# Reading an antibody interface on CutA, replacement by replacement

The starting design was an antibody Fv modelled against the periplasmic divalent cation tolerance protein CutA from Gammaproteobacteria. Every structure and outcome here was computed, and none has been verified at the bench.

Target sequence: MTMPDSPTTARTDCLLVITTVDDRTLADDLAQELVEQRLAACVHILGAGRSVYRWQEEVEDAEEHTLLIKTSAPSYDSLQDWLAQRHPYETPELIALPITQGLPDYLDWIRQCTR

Starting design: VH: QVQLTESGPGLVAPSQSLSITCTVSGFSEFSGEYHWVRQPPGKGLEWLVVILYNGNPAYNSALKSRLSISKDNSKSQVFLKMNSLQTDDTAMYYCARLLSSSYWGQGTTLTVSS VL: DIELTQSPATLSVTPGDSVSLSCRASQSVEFIVHWYQQKSHESPRLLIKYVENLESGIPSRFSGSGSGTDFTLSINSVETEDFGMYFCQQDFSWPVTFGGGTKLEIK

Folding the sequences together gives this model.
Amino acid sequence: MTMPDSPTTARTDCLLVITTVDDRTLADDLAQELVEQRLAACVHILGAGRSVYRWQEEVEDAEEHTLLIKTSAPSYDSLQDWLAQRHPYETPELIALPITQGLPDYLDWIRQCTR
Amino acid sequence: QVQLTESGPGLVAPSQSLSITCTVSGFSEFSGEYHWVRQPPGKGLEWLVVILYNGNPAYNSALKSRLSISKDNSKSQVFLKMNSLQTDDTAMYYCARLLSSSYWGQGTTLTVSS
Amino acid sequence: DIELTQSPATLSVTPGDSVSLSCRASQSVEFIVHWYQQKSHESPRLLIKYVENLESGIPSRFSGSGSGTDFTLSINSVETEDFGMYFCQQDFSWPVTFGGGTKLEIK
Repeated sequence: MTMPDSPTTARTDCLLVITTVDDRTLADDLAQELVEQRLAACVHILGAGRSVYRWQEEVEDAEEHTLLIKTSAPSYDSLQDWLAQRHPYETPELIALPITQGLPDYLDWIRQCTR
Repeated sequence: QVQLTESGPGLVAPSQSLSITCTVSGFSEFSGEYHWVRQPPGKGLEWLVVILYNGNPAYNSALKSRLSISKDNSKSQVFLKMNSLQTDDTAMYYCARLLSSSYWGQGTTLTVSS
Repeated sequence: DIELTQSPATLSVTPGDSVSLSCRASQSVEFIVHWYQQKSHESPRLLIKYVENLESGIPSRFSGSGSGTDFTLSINSVETEDFGMYFCQQDFSWPVTFGGGTKLEIK
């Protein structure tokens, strides 16, 4: 038996993008703007959490808000560029995880709401 | 309620420098992107500069040699400086916060005249 | 710089007329165009973001359309409070630019 054909890009072209900011008002503004300009279908903001990380040879911590951004692969480059320009950090946390499976109607909704 | 209030010198002689301040109130914390836009009497809007949340500016290329922008987060203030004023710099100067929502100040008039 | 050209420069109408205002960009700005209204001695007021998204509190008689280089602001059944200046703006790329404006005035 051969391996199955490649999955359709339509079923796996959705992404969960994760970024963090240290300002709740900025988190709210970014979330609203991302949805309005169709760079994201939705943004879920998690309440403030504690980040612990190494910076310039020291272990530091910060209070941060996490943005969980659902988008499509065609929108990702524009999303990354737009966020990176506005992000408060020189090296922002901004990563994308593939959505490998999901409810088909929900994945279709993400595609319809984005560029 | 959110308010942006510009304050500046009003009248300035040619070749001098402009300093104007935008004071922001009505937010629980000072945040966002702030723009300066000017409007000469009876004319359209000319974008000058933005300061982003991270403090990075982007300038109108035609004017960038004469402009600087900065902010003081502790005072919720944004500052515009423009050097080498000429009479054609006479305009209404607005500050605006445009990320997500649109807030404009009432503007402050600058007249450049001897 | 991306130049925005608005036409007509002046549009004279009677209240109740429907009108369309044009904004043309010198190169594609995709859908990153906004519309402002400015009345005499007032600050600009945002009407529409991203071509078609009506701002809160703006009457539904305002609408927008277009993409790429050609954009339109439409006012269905103009009211007396609608007279004034209208500007389009792009922020697709720096520098931010505004159109020269269209004056909507009573015939």

Binder residues carry H: for the heavy chain or L: for the light chain, and unprefixed residues belong to the target. Numbering runs sequentially along each chain and follows no antibody scheme.

The Fv lay across two helical stretches and their adjoining loops. An acidic helix, bearing Asp29, Glu33 and Glu36, met CDR-H3, CDR-L2 and the framework residue L:Lys49. The other helix offered Trp82, Gln85 and Arg86, mostly to the heavy chain. At one edge, CDR-H2 reached Asp22, Asp23 and Pro88, and at the other, CDR-L1 reached Gln37 and Arg115.

Each design was made from the best one so far, called the template, and compared with it.

## 1. H:E33D/H:L52Q

The H:E33D/H:L52Q variant was predicted to underperform the template by a wide margin. H:Glu33 in CDR-H1 had formed a salt bridge with Arg86, while H:Leu52 in CDR-H2 had rested against Gln85. The variant had no reliable placement on the target. Aspartate may have been too short to reach the arginine, or glutamine a poor substitute for the nonpolar surface of leucine.

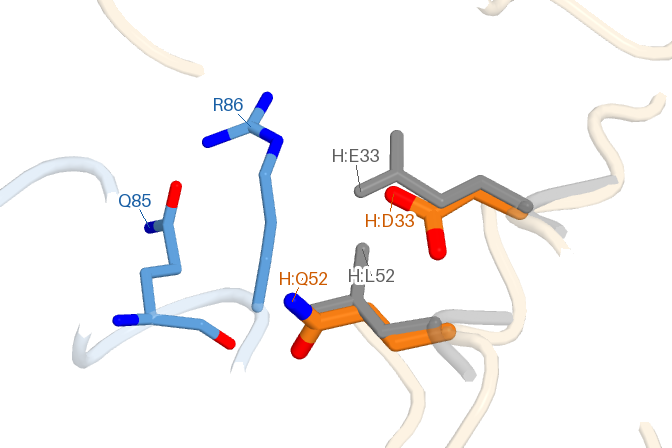
H:E33D/H:L52Q near Gln85 and Arg86, overlaid on the template's pose, with old side chains gray, new ones orange and target residues blue. Throughout, dashed lines are the polar contacts of just the one model drawn; the text follows the consensus of the predictions, so the two can differ.

## 2. H:S102Q

Grafting H:S102Q onto the template left its predicted grip essentially unchanged. Neither serine nor glutamine at this CDR-H3 position kept up any contact with the target, which probably explains the indifference. The template was retained.

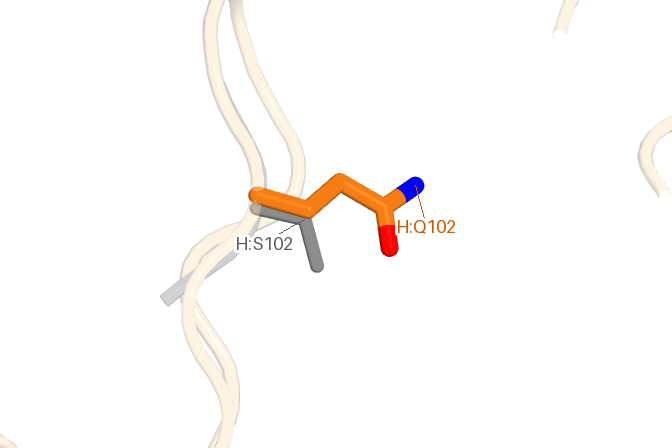
H:S102Q, with no target residue near enough to be drawn.

## 3. H:S100F/L:Y50W

Modelled binding strength for H:S100F/L:Y50W seemed far lower than for the template. H:Ser100 had nestled against Asp29 and Gln32, its backbone hydrogen bonded to Glu33. L:Tyr50 in CDR-L2 had also hydrogen bonded to Glu33 while covering Glu36 and Gln37. No dependable binding mode remained. Both replacements added bulk against the same helix, and tryptophan also lacks the tyrosine hydroxyl, so either could have been responsible.

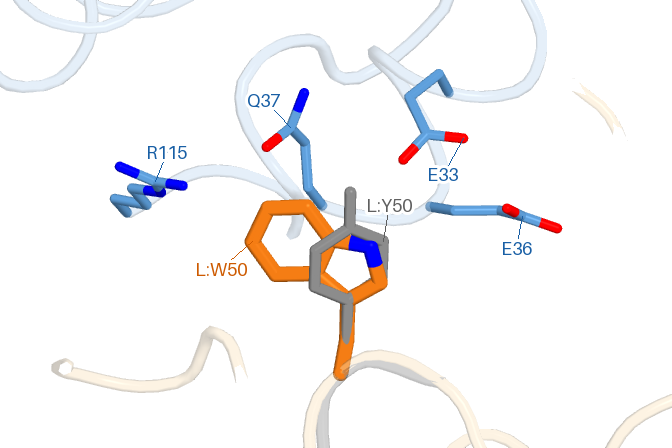
L:Y50W overlaid on the template's pose, with Glu33, Glu36, Gln37 and Arg115.

## 4. H:S28Y

If tested, H:S28Y would be expected to come out far behind the template. H:Ser28 in CDR-H1 had made no lasting contact, yet the variant could not be placed with confidence. The contacts did not explain this, though a large ring might have disturbed the loop.

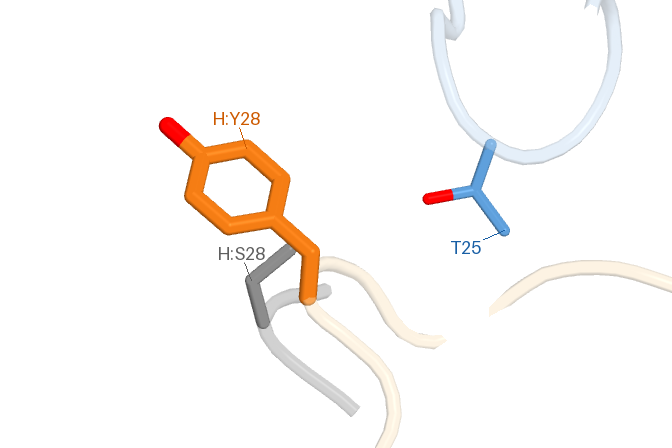
H:S28Y overlaid on the template's pose, near Thr25.

## 5. H:L52V/H:Y53K

When H:L52V/H:Y53K was set against the template, its computed binding was about indistinguishable. H:Tyr53 had hydrogen bonded to Asp22 and Asp23 and lain against Asp23, Leu26 and Pro88. Lysine formed salt bridges with those aspartates and still touched Pro88, but gave up Leu26. The shorter H:Val52 lost Gln85. Charge pairing plausibly made up for the lost packing, and the template stayed.

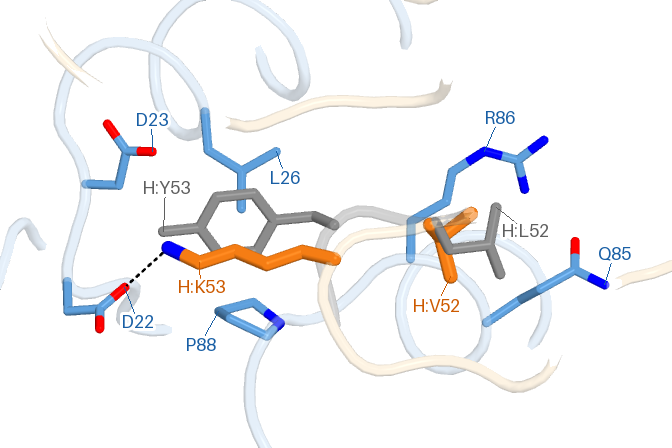
H:L52V/H:Y53K among Asp22, Asp23, Leu26, Gln85, Arg86 and Pro88.

## 6. H:S31H/H:N54E

H:S31H/H:N54E was expected to weaken binding severely. H:Ser31 had touched Thr25, and H:Asn54 in CDR-H2 had hydrogen bonded to the His87 backbone while sitting against Pro88. The variant found no convincing pose. Unlike asparagine, charged glutamate cannot donate a side-chain hydrogen bond, though crowding by the histidine was also possible.

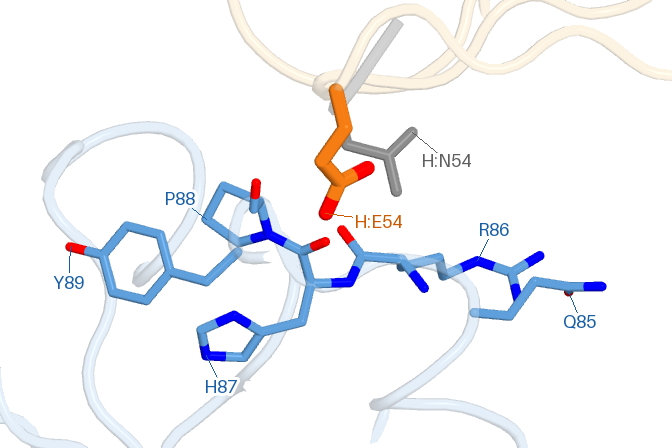
H:N54E overlaid on the template's pose, beside Gln85, Arg86, His87, Pro88 and Tyr89.

## 7. L:E30Q/L:W94L

The L:E30Q/L:W94L variant fell far short of the template in predicted binding. L:Glu30 in CDR-L1 had paired with Arg115, and L:Trp94 in CDR-L3 had leaned on Gln85. With the charge neutralized and the broad ring gone, the placement became uncertain. The cost could not be divided between the two losses.

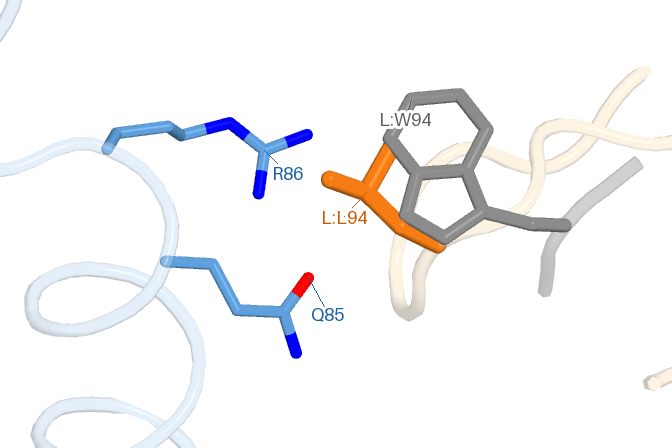
L:W94L beside Gln85 and Arg86.

## 8. H:Y53K/L:F31R

Adding H:Y53K/L:F31R to the template loosened its modelled grip. The template had H:Tyr53 at the Asp22 and Asp23 loop and L:Phe31 against Gln37 and Arg115, whereas the variant had no trustworthy pose. Since H:Lys53 had been tolerated in design 5, albeit with a different partner, suspicion fell on L:Arg31, which would bring positive charge close to Arg115.

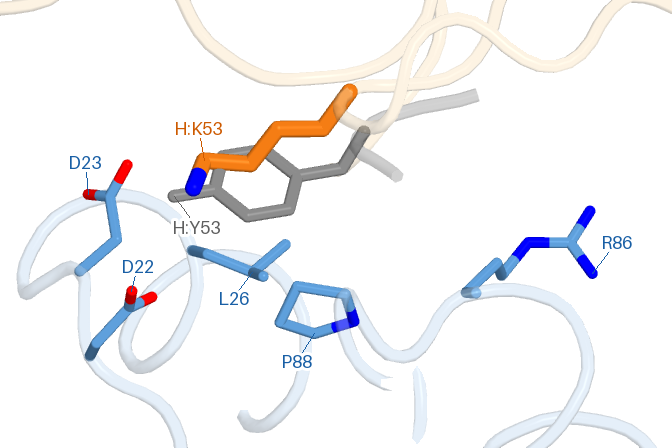
H:Y53K with Asp22, Asp23, Leu26, Arg86 and Pro88.

## 9. H:R97K/L:E30L

Computed binding strength for H:R97K/L:E30L appeared much lower than for the template. Both original residues had made salt bridges, H:Arg97 in CDR-H3 with Asp29 and L:Glu30 with Arg115. The variant did not settle into a clear pose. Lysine keeps the charge but lacks arginine's reach and flat hydrogen bonding group, while leucine has no charge at all. As in design 7, the loss of L:Glu30 was not tested alone.

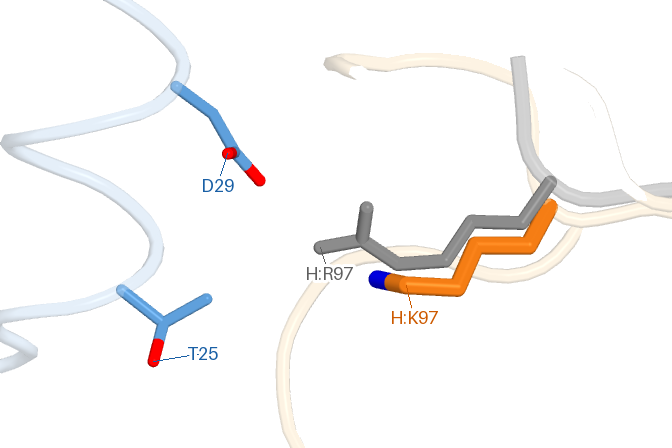
H:R97K near Thr25 and Asp29.

## 10. H:S100G/L:E55Q

In a test, H:S100G/L:E55Q would be expected to finish ahead of the template. Glycine gave up the serine's packing on Asp29 and Gln32 but preserved the backbone hydrogen bond to Glu33. In CDR-L2, L:Glu55 had made no persistent contact, and glutamine just grazed Glu36. Glycine may have eased a tight fit, and removing a negative charge may have reduced repulsion from the acidic helix. The pair became the new template.

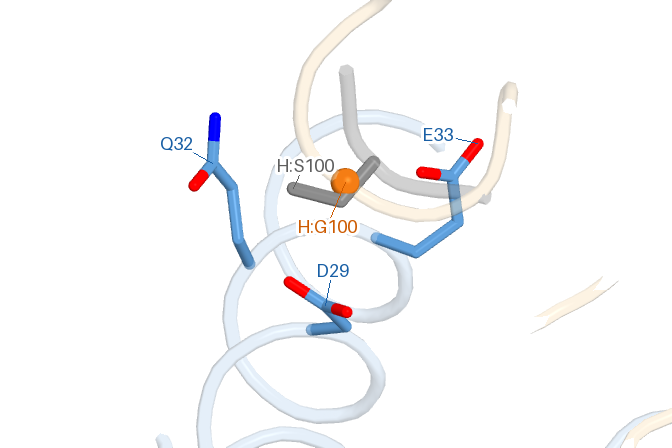
H:S100G against Asp29, Gln32 and Glu33.

## 11. H:P57T/L:F31N

Compared with the template, H:P57T/L:F31N showed superior predicted binding. L:Phe31 had by then been lying against Gln37, Arg38 and Arg115, and asparagine traded that packing for a hydrogen bond to the Gln37 backbone. A small neutral amide plausibly suited this polar edge better than a ring or the arginine of design 8. Position H:57 in CDR-H2 stayed clear of the target, although losing its proline could have affected the loop. Both replacements were carried forward.

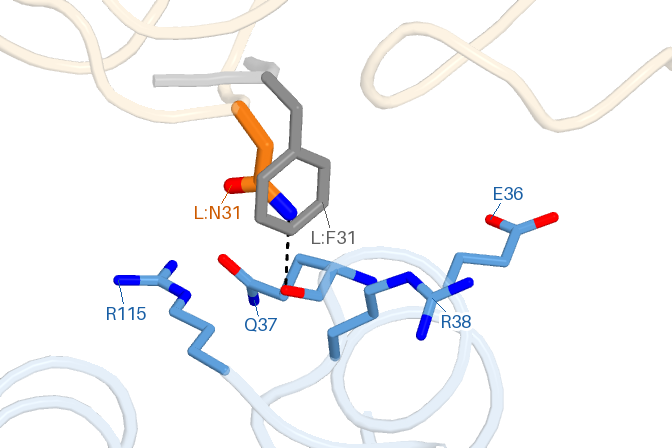
L:F31N with Glu36, Gln37, Arg38 and Arg115.

## 12. H:N54S/L:N53H

H:N54S/L:N53H was expected to impair binding greatly. In this template, H:Asn54 hydrogen bonded to the backbone of Gln85 and His87, and L:Asn53 in CDR-L2 both touched Glu36 and bonded to its backbone. The variant had no well-defined pose. Backbone partners demand precise geometry, which the shorter serine or bulkier histidine may have missed.

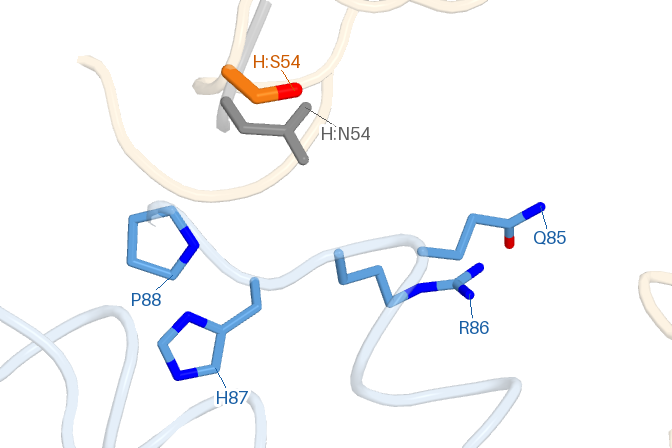
H:N54S overlaid on the template's pose, beside Gln85, Arg86, His87 and Pro88.

## 13. H:S101L

The H:S101L variant underperformed the template in modelled binding. H:Ser101 in CDR-H3 had only brushed Gln32, and leucine found no stable contact. Elsewhere, L:Asn31 gained packing and a hydrogen bond with Arg115, while H:Asn54 lost its bond to the Gln85 backbone. The larger side chain may have shifted the Fv without earning anything itself.

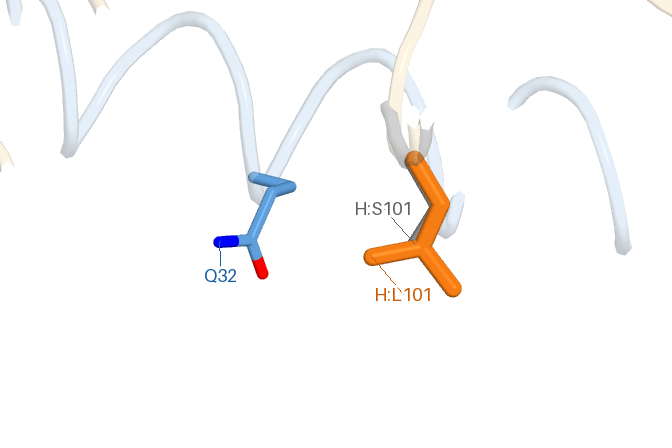
H:S101L near Gln32.

## 14. L:Y50T/L:E52Y

Grafting L:Y50T/L:E52Y onto the template sharply loosened its predicted grip. L:Tyr50 had hydrogen bonded to Glu33 and spread over Glu33, Glu36 and Gln37, while L:Glu52 had formed a salt bridge with Arg38. The variant's position on the target was unresolved. Threonine was probably too short to fill in for the ring, and the new tyrosine had no charge to offer Arg38.

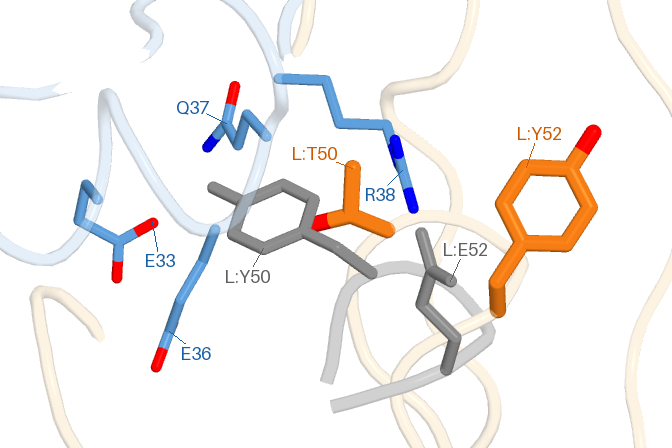
L:Y50T/L:E52Y with Glu33, Glu36, Gln37 and Arg38.

## 15. L:I32A

Predicted binding strength for L:I32A seemed higher than for the template. L:Ile32 in CDR-L1 had made only glancing contact with Gln37 and Arg115, and alanine made no consistent contact. Across the interface, H:Asn54 gained packing on His87. Trimming the branched side chain may have let the Fv seat better, though the contacts offered little further explanation. This design became the template.

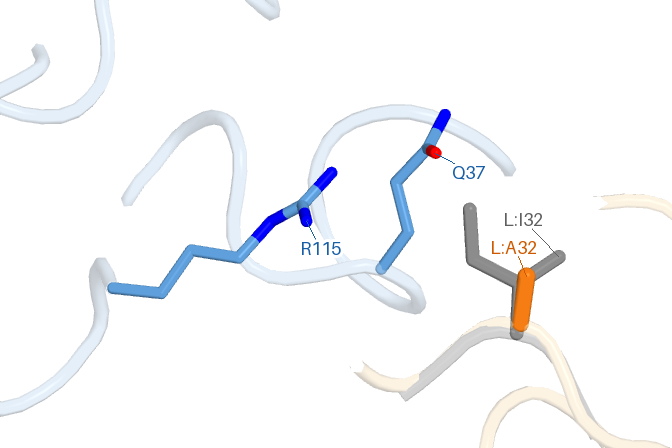
L:I32A near Gln37 and Arg115.

## 16. H:L99V

If tested, H:L99V should fall behind the template, according to the prediction. H:Leu99 in CDR-H3 had bridged the helices, touching Asp29, Glu33 and Trp82. Valine kept the acidic residues but no longer reached Trp82, and H:Leu52 lost its packing on Arg86. New hydrogen bonds, from H:Glu29 to the Arg24 backbone and from L:Trp94 to Gln85, did not compensate. Leucine's extra length appeared to matter.

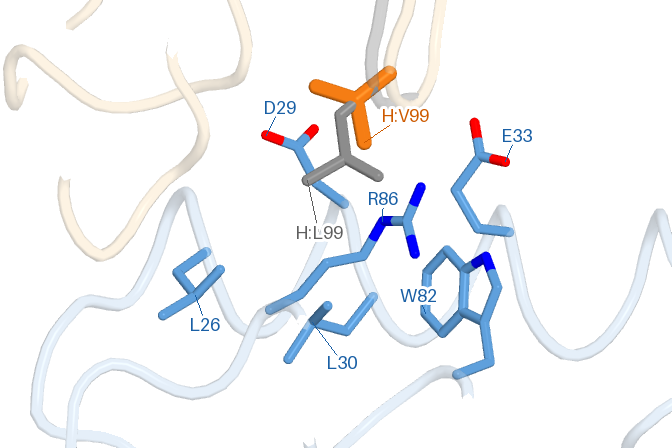
H:L99V among Leu26, Asp29, Leu30, Glu33, Trp82 and Arg86.

## 17. H:G100E

Set against the template, H:G100E was far inferior in computed binding. H:Gly100 had held Glu33 through its backbone, and with glutamate no credible pose emerged. The replacement would put both bulk and negative charge beside Asp29 and Glu33. Together with designs 3 and 10, this suggested a position with little room for a side chain.

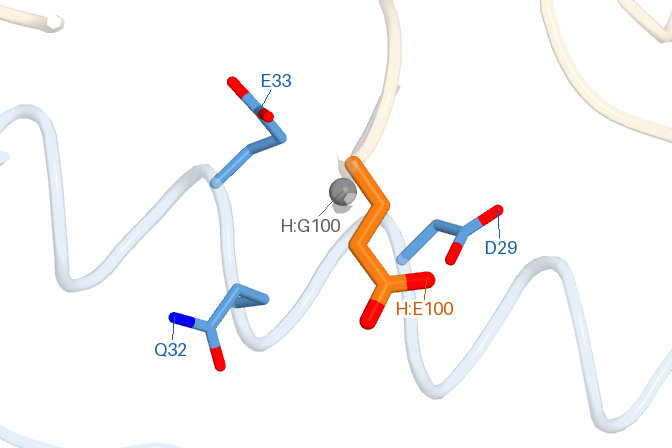
H:G100E beside Asp29, Gln32 and Glu33.

## What this target wants from a binder

The best design overall was design 15, carrying H:P57T/H:S100G/L:F31N/L:I32A/L:E55Q. It was predicted to bind far better than the start, with a confidently modelled interface.

Final design: VH: QVQLTESGPGLVAPSQSLSITCTVSGFSEFSGEYHWVRQPPGKGLEWLVVILYNGNTAYNSALKSRLSISKDNSKSQVFLKMNSLQTDDTAMYYCARLLGSSYWGQGTTLTVSS VL: DIELTQSPATLSVTPGDSVSLSCRASQSVENAVHWYQQKSHESPRLLIKYVENLQSGIPSRFSGSGSGTDFTLSINSVETEDFGMYFCQQDFSWPVTFGGGTKLEIK

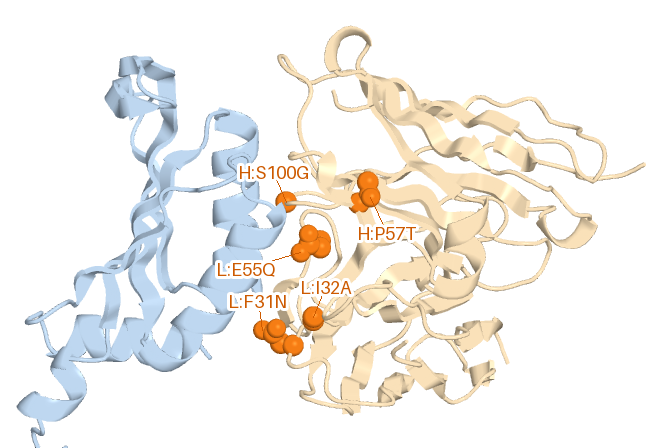
The final complex, with the target pale blue, the binder pale orange and side chains differing from the start shown as orange spheres.

Along the acidic helix, the predictions favored positive or hydrogen bonding partners: H:Arg97 for Asp29, and L:Lys49 and L:Tyr50 for Glu33 and Glu36. They also favored a hydrophobic side chain at H:99 long enough to reach Trp82, followed by glycine at H:100, whose backbone held Glu33.

Around that core, the favored design met Arg86, Arg115 and Arg38 with H:Glu33, L:Glu30 and L:Glu52, respectively. Asparagines at H:54, H:56, L:31 and L:53 bonded to the target's backbone, and L:Trp94 covered Gln85. H:53 faced Asp22 and Asp23 with tyrosine, though lysine was tolerated in one pairing. Much of this evidence came from paired replacements, and L:Lys49 and H:Asn56 were never varied, so individual contributions remain uncertain.

The predictions argued against shortening H:Leu99, adding bulk at H:28 or H:101, and putting a large or acidic residue at H:100. More tentatively, they discouraged positive charge near Arg115 and disruption of the existing salt bridges. Overall, they favored keeping those anchors, with small, neutral side chains beside them.